# Mutating a nanobody against a carbon storage regulator

The target is the carbon storage regulator from Zooshikella.

Target sequence: MLILGRQVGQSLRVGDFRLILRGRNPKDAEITLVYGHRVRIMTVAYTLAFKLGKSITITPYSHRGNEFINERAMNQVNFHIRAPRDVPVIRDEVEAVRSQQST

Starting nanobody, numbered sequentially along the chain: QVQLQESGGGLVQPGGSLRLSCAASGLDFSVYDVSWYRQAPGKERELVATTLSGSGSTQYADSVKGRFTISRDNAKNTVSLQMNSLKPEDTAVYYCNLQGWPPDDGYDYWGQGTQVTVSS

Predicted complex (target, then binder):
Amino acid sequence: MLILGRQVGQSLRVGDFRLILRGRNPKDAEITLVYGHRVRIMTVAYTLAFKLGKSITITPYSHRGNEFINERAMNQVNFHIRAPRDVPVIRDEVEAVRSQQST
Amino acid sequence: QVQLQESGGGLVQPGGSLRLSCAASGLDFSVYDVSWYRQAPGKERELVATTLSGSGSTQYADSVKGRFTISRDNAKNTVSLQMNSLKPEDTAVYYCNLQGWPPDDGYDYWGQGTQVTVSS
């Protein structure tokens, strides 16, 4: 299981899926899911899991830090990702750097 | 092996109520979108209500809004459709559907259906 924090506007890739954090509310988050030409906009409640395809399960958690966590960490959604070991999980800022270097 | 079983259908008078249930074996309902569809004789199958994975947000067809309520029970691995103020036009076979994302990969599971008949 992998845990990745995202701020609003950031995304991650899980295999062939992309997850974009669009909004952050007290009890839920707004996300966009992308798979090829398919797009799904949905609201996901913290602590409730959802699936991507047959083998990927994601559970969102609110990270409303305490006073011991820096401001950036306080304003995140933490995605707990269960996926097969051969499924890559890549943050958008890392993927963008690699794509530019490959070109 | 995944199997869906609908129950709770029957004959009811106009204005009556029924509660349909959909139970699954071999999977966990909580991670799927779950929908009720219905098909009346001579008509196309139509979406009635959906409860989405994640937030559990619900959506309803205009023809049933305010009368039907979809709900999940994760402890029982079931989804229910409470149908109130039933009308003759609600007569149909009702189907439970589980759908993963994306929809093209054969993630859809369908029950065999349960008959609802609203007649005086």

Nothing here is measured at the bench: every structure and outcome is a computed prediction.

Mutant 1. Combining p.Trp101Tyr and p.Asp105Ser in the nanobody's CDR3 loop is predicted to be harmful. Trp101 lies against the target's Phe17, Leu33, Arg38, Val39 and Arg40, with a backbone hydrogen bond to Gly53, whereas Asp105 only grazes the target. The smaller tyrosine is the likelier culprit, though the model cannot place this mutant reliably. The starting sequence remains the working design.

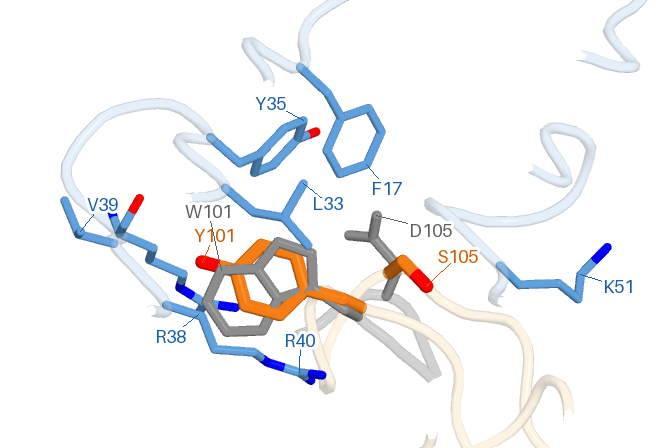
Mutations p.Trp101Tyr and p.Asp105Ser with target Phe17, Leu33 and Arg40; in close-ups, old side chains are gray, new ones orange and target residues blue. Throughout, dashed lines are the polar contacts of just the one model drawn; the discussion ignores those that don't recur across predictions.

Mutant 2. With p.Val31Leu in CDR1, the nanobody is less likely to bind, by the model. Val31 rests on the target's Ala49 and Lys51. Leucine is also hydrophobic but reaches farther, and may fit poorly there; no dependable pose shows why.

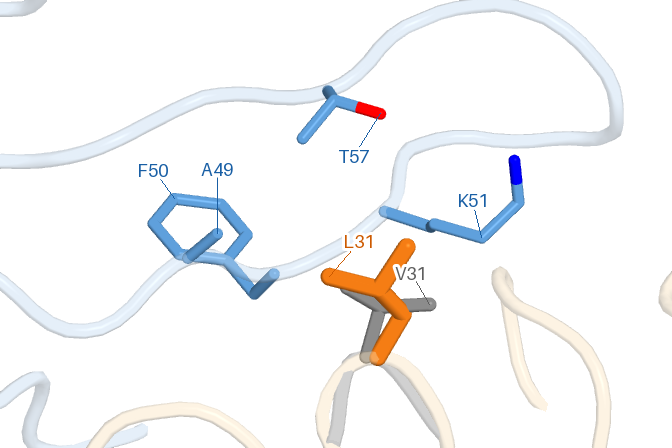
Mutation p.Val31Leu, overlaid on the earlier pose, with target Ala49, Phe50 and Lys51.

Mutant 3. The pair p.Val31Phe and p.Trp101Tyr is predicted to be very harmful. Both residues being replaced touch the target, and the mutant's placement is uncertain, so the blame cannot be divided.

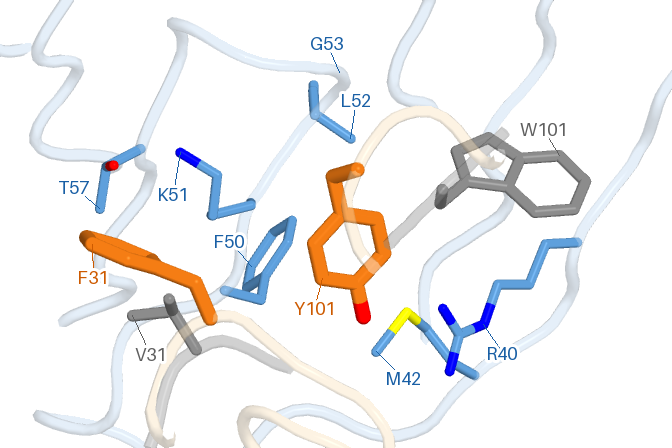
Mutations p.Val31Phe and p.Trp101Tyr, overlaid on the earlier pose, with target Arg40, Met42 and Phe50.

Mutant 4. Together, p.Val31Phe and p.Asp105Ser make the nanobody far more likely to bind, by the model, and this becomes the working design. The pose shifts. Where valine touched Ala49 and Lys51, Phe31 nestles among the target's Leu33, Arg40, Met42, Phe50 and Leu52, and its backbone hydrogen-bonds to Arg40. A broad ring plausibly suits this largely hydrophobic patch.

The nanobody's Gly26 also gains a backbone hydrogen bond with target Ala49, and its Asp28 bonds to the Ala45 backbone and leans on Leu48. Trp101 loses touch with target Val39, while Ser105 stays peripheral. The contacts point to Phe31, but this mutant alone cannot separate the two mutations.

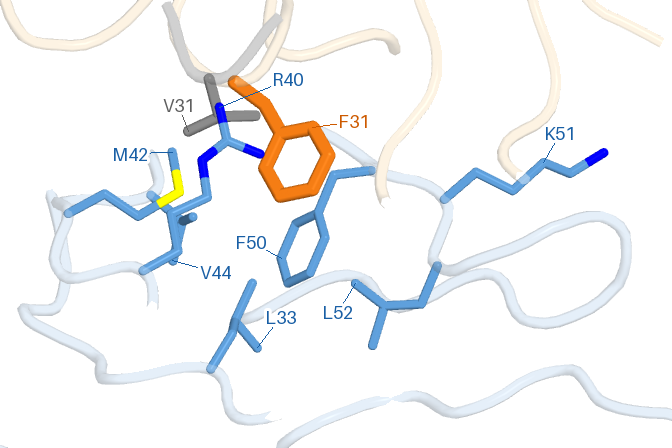
Mutation p.Val31Phe, with the old nanobody overlaid on the new pose, among target Leu33, Met42, Phe50 and Leu52.

Mutant 5. On its own, p.Trp101Tyr is predicted to be very harmful. Trp101 now spans the target's Phe17, Leu33, Tyr35, Arg38, Arg40 and Leu52, and with tyrosine no convincing complex forms. Aromatic character alone seems insufficient: tryptophan's larger double ring probably covers more of the hydrophobic residues and arginine stems.

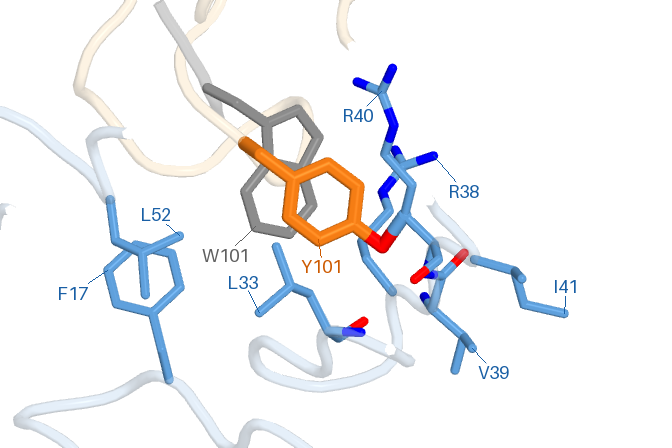
Mutation p.Trp101Tyr with target Phe17, Leu33, Arg38 and Arg40.

Mutant 6. Introducing p.Gly26Val and p.Phe31Ile leaves the nanobody much less likely to bind, by the model, with no reliable pose. Valine could strain the backbone where Gly26 bonds to target Ala49, and isoleucine lacks the ring that covers Met42 and Phe50. Either could be responsible.

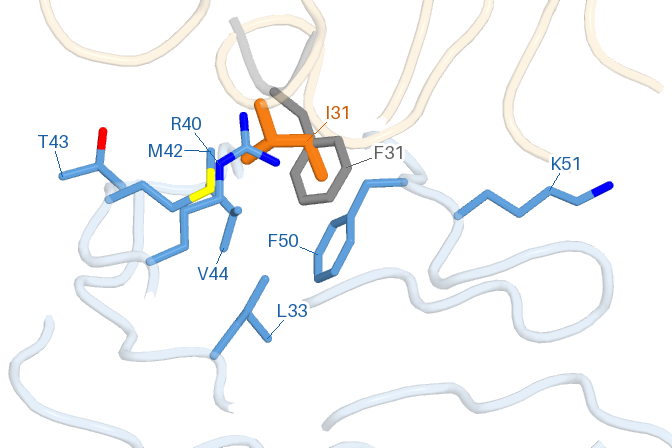
Mutation p.Phe31Ile, overlaid on the earlier pose, with target Leu33, Met42 and Phe50.

Mutant 7. The CDR3 mutations p.Pro102Glu and p.Tyr107Glu are predicted to do great harm. Pro102 sits against the target's Phe17, Tyr35 and Arg38, while Tyr107 lies on Lys51 and makes a backbone hydrogen bond with Gly53. Glutamates might seem to suit the positive charges nearby, but the placement becomes doubtful, perhaps because proline's rigidity and nonpolar contact are lost.

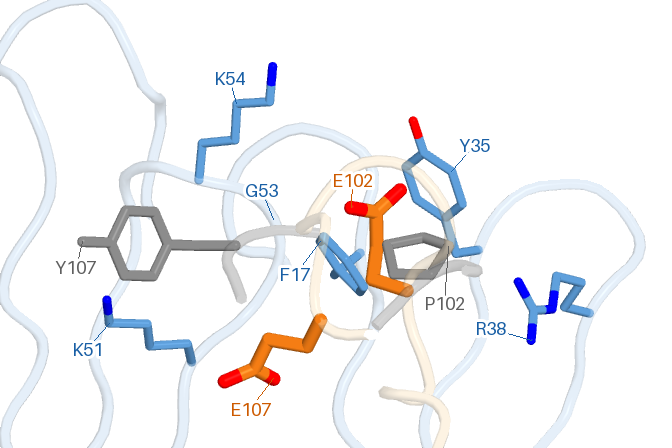
Mutations p.Pro102Glu and p.Tyr107Glu with target Phe17, Tyr35, Arg38 and Lys51.

Mutant 8. By the model, p.Phe31Gln with p.Trp101Tyr is far less likely to bind, and has no settled pose. Polar glutamine seems ill suited to the patch around target Leu33 and Phe50, but Tyr101 was damaging by itself, so little is learned about glutamine.

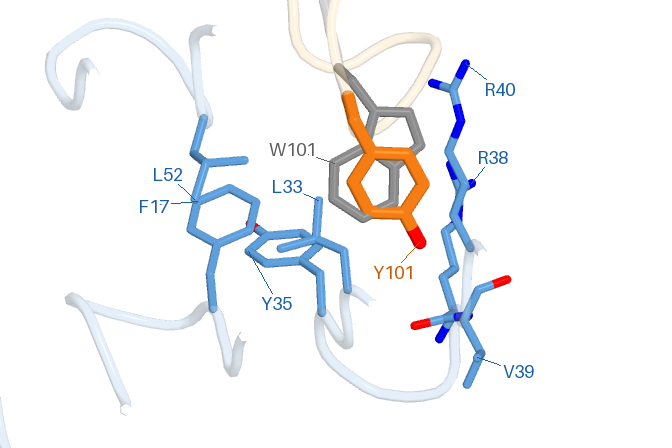
Mutation p.Trp101Tyr with target Phe17, Leu33, Tyr35 and Leu52.

Mutant 9. Pairing p.Phe31Val with p.Ser53Gly in CDR2 is predicted to be highly harmful. Phe31 and the nanobody's Ser53 both hydrogen-bond to target Arg40. Removing the ring and the serine hydroxyl together may undermine that area, although the pose is too uncertain to tell.

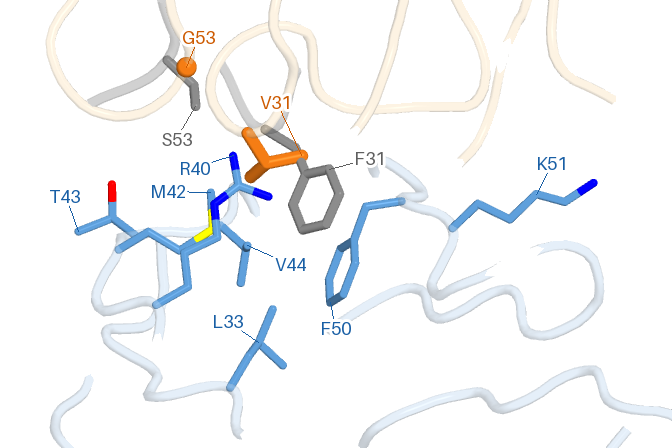
Mutations p.Phe31Val and p.Ser53Gly, overlaid on the earlier pose, with target Arg40, Met42 and Phe50.

Mutant 10. The single mutation p.Tyr107Val is predicted to be harmless but no improvement, so tyrosine stays. Val107 gives up contact with target Lys51 and the backbone bond with Gly53, and rests on Lys54 instead. The nanobody's Asn77 also meets target Leu48. Position 107 apparently does not need a ring.

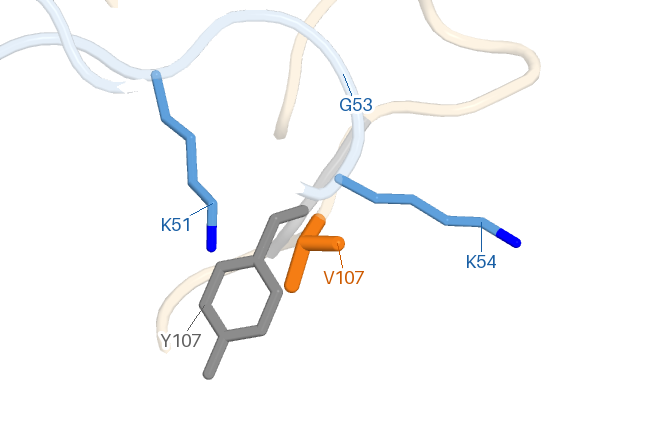
Mutation p.Tyr107Val with target Lys51, Gly53 and Lys54.

Mutant 11. In CDR1, p.Ser30Gly is predicted to be helpful, and it joins the working design. Serine only brushes the target's Met42 and Thr43, and glycine brushes just Met42, so the contacts do not explain the gain. Glycine's backbone freedom may help the loop seat Phe31.

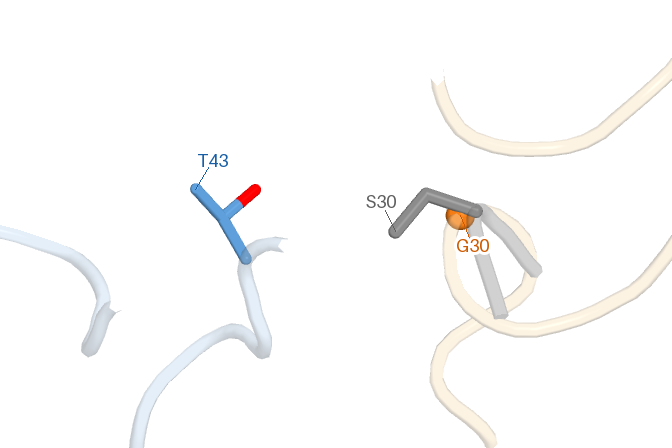
Mutation p.Ser30Gly with target Thr43.

Mutant 12. A nanobody carrying p.Asp28Trp and p.Ser53Trp is much less likely to bind, by the model. Asp28 hydrogen-bonds to the backbone of target Ala45 and Ala49 and touches Leu48, while Ser53 bonds to Arg40. Bulky rings may crowd these close polar contacts, and no trustworthy pose emerges.

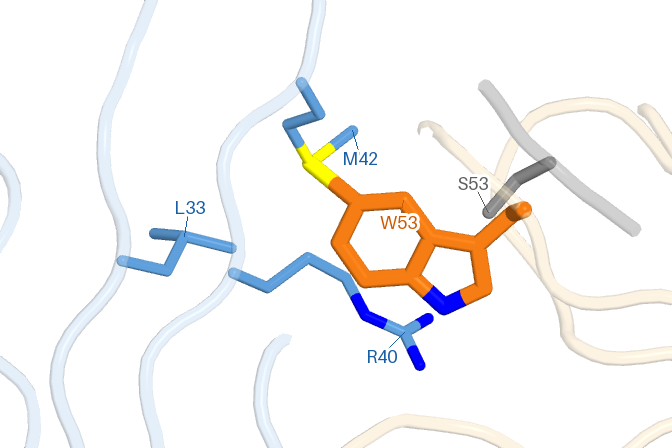
Mutation p.Ser53Trp with target Leu33, Arg40 and Met42.

Mutant 13. The reversion p.Phe31Val is predicted to be very harmful. Valine leaves the hydrophobic patch for the target's Ala49, Phe50 and Lys51, bonding backbone to backbone with Lys51. The pose shifts, and the Gly26 and Asp28 contacts gained in mutant 4 vanish.

Starting contacts return, including a salt bridge from the nanobody's Asp33 to target Arg40 and a backbone bond from its Ser55 to target Thr43, but they do not compensate. This mutant isolates Phe31, whose ring appears to set how CDR1 docks.

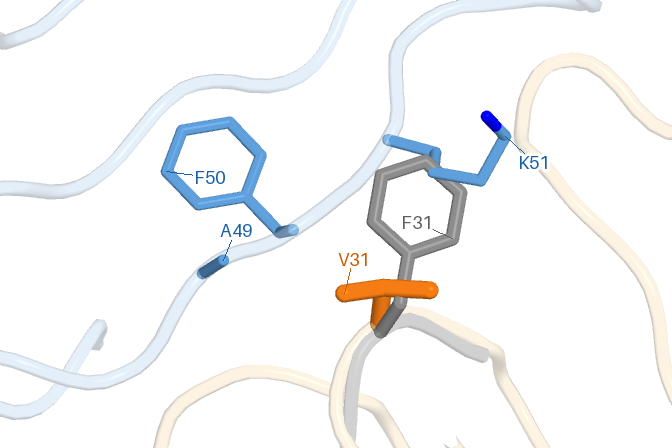
Mutation p.Phe31Val, with the old nanobody overlaid on the new pose, beside target Ala49, Phe50 and Lys51.

Mutant 14. With p.Phe31Met and p.Tyr32Glu, binding is far less likely, by the model, and the pose is unresolved. Flexible methionine may be a poor substitute for a flat ring, while glutamate could disrupt Tyr32's hydrogen bond to the target's Lys51 backbone. Their effects cannot be separated.

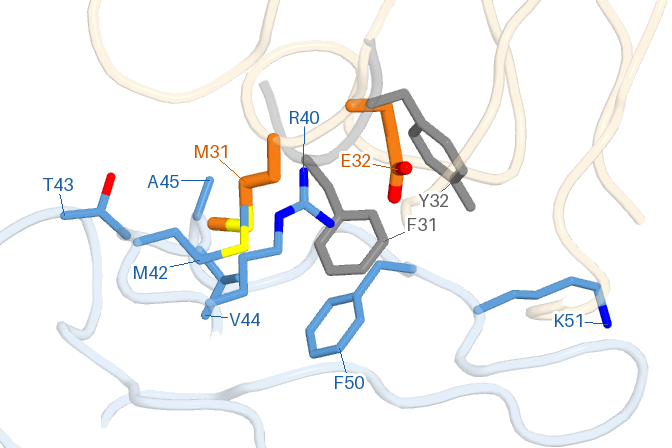
Mutations p.Phe31Met and p.Tyr32Glu, overlaid on the earlier pose, with target Met42, Phe50 and Lys51.

Mutant 15. Great harm is predicted from p.Gly30Glu with p.Ser53Tyr. Both enlarge small residues, one beside target Met42 and the other bonded to Arg40. Crowding is a reasonable guess, but there is no firm pose to check.

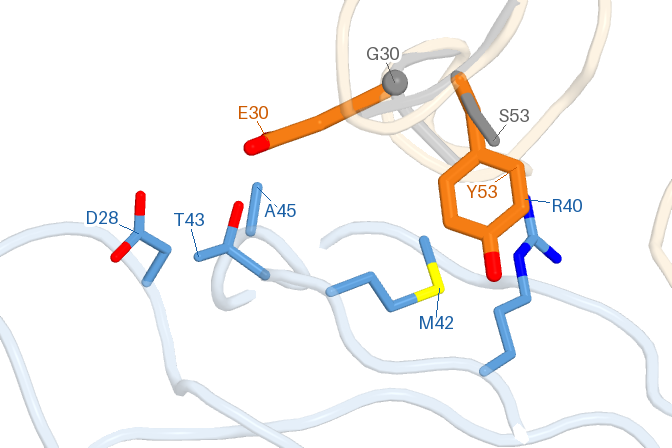
Mutations p.Gly30Glu and p.Ser53Tyr, overlaid on the earlier pose, with target Arg40, Met42 and Thr43.

Mutant 16. The neighboring mutations p.Gly30Pro and p.Phe31Ser make binding much less likely, by the model, which finds no convincing placement. Proline restricts the backbone next to target Met42, and small, polar serine would probably leave Phe31's patch uncovered.

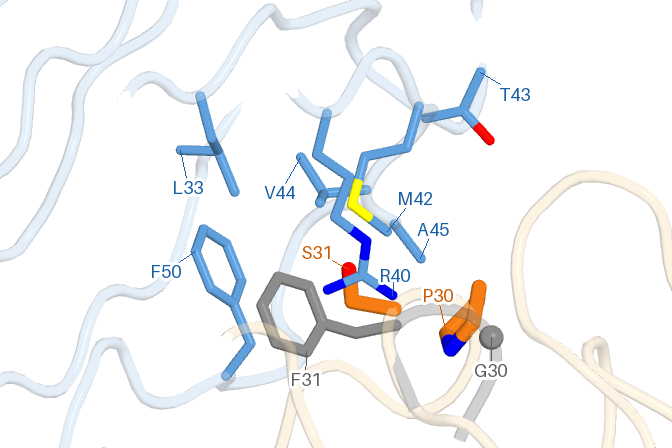
Mutations p.Gly30Pro and p.Phe31Ser, overlaid on the earlier pose, with target Leu33, Met42 and Phe50.

Mutant 17. Reverting both p.Phe31Val and p.Ser105Asp is predicted to be strongly harmful. The pose shifts as in mutant 13, with Val31 back on the target's Ala49, Phe50 and Lys51. Ser105 merely skimmed target Gly53 and Lys54, and Asp105 makes no lasting contact. Losing the ring is probably explanation enough.

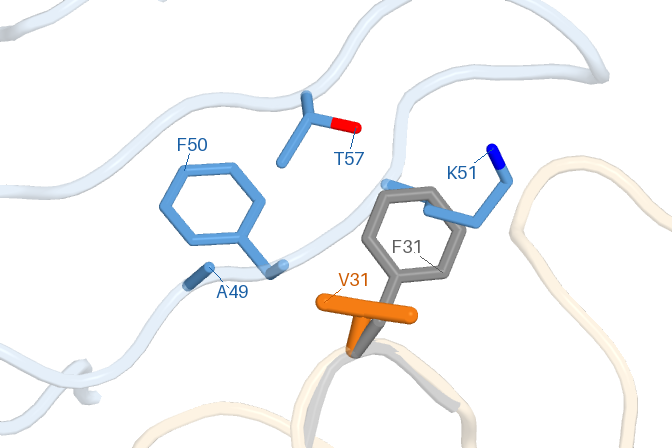
Mutation p.Phe31Val, with the old nanobody overlaid on the new pose, near target Ala49, Phe50 and Lys51.

The best design overall is mutant 11, carrying p.Ser30Gly, p.Val31Phe and p.Asp105Ser. By the model, it is far more likely to bind than the starting nanobody, and its interface is predicted with confidence.

Final sequence: QVQLQESGGGLVQPGGSLRLSCAASGLDFGFYDVSWYRQAPGKERELVATTLSGSGSTQYADSVKGRFTISRDNAKNTVSLQMNSLKPEDTAVYYCNLQGWPPDSGYDYWGQGTQVTVSS

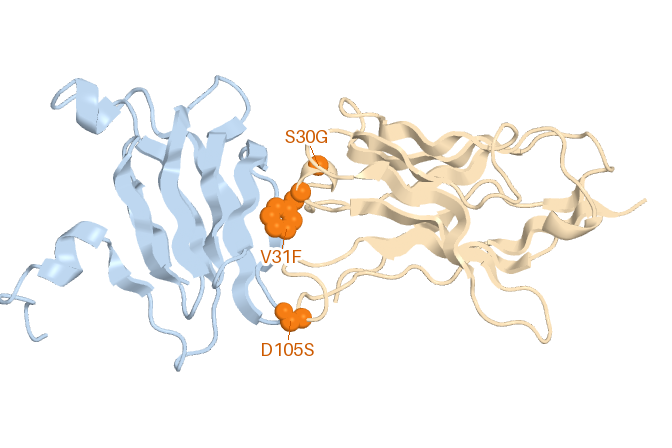
The whole final complex, with the target pale blue, the nanobody pale orange and side chains that differ from the start as orange spheres.

Against this target, the predictions favor two large aromatic anchors on the nanobody: phenylalanine at 31, on the target's Leu33, Arg40, Met42, Phe50 and Leu52, and tryptophan at 101, on Phe17, Leu33, Tyr35, Arg38 and Arg40. They also favor glycine over serine at 30. Position 107 accepts tyrosine or valine, and serine at 105 has no demonstrated benefit of its own.

Around the anchors, the nanobody's Gly26, Asp28 and Tyr32 hydrogen-bond to the target's backbone, its Ser53 bonds to Arg40, and its Pro102 rests on Phe17 and Tyr35. These look worth keeping, although each was changed only in a double mutant. The predictions argue against shrinking either anchor and, more tentatively, against bulky side chains at 28, 30 and 53, or adding glutamates simply because the target has positive charges nearby.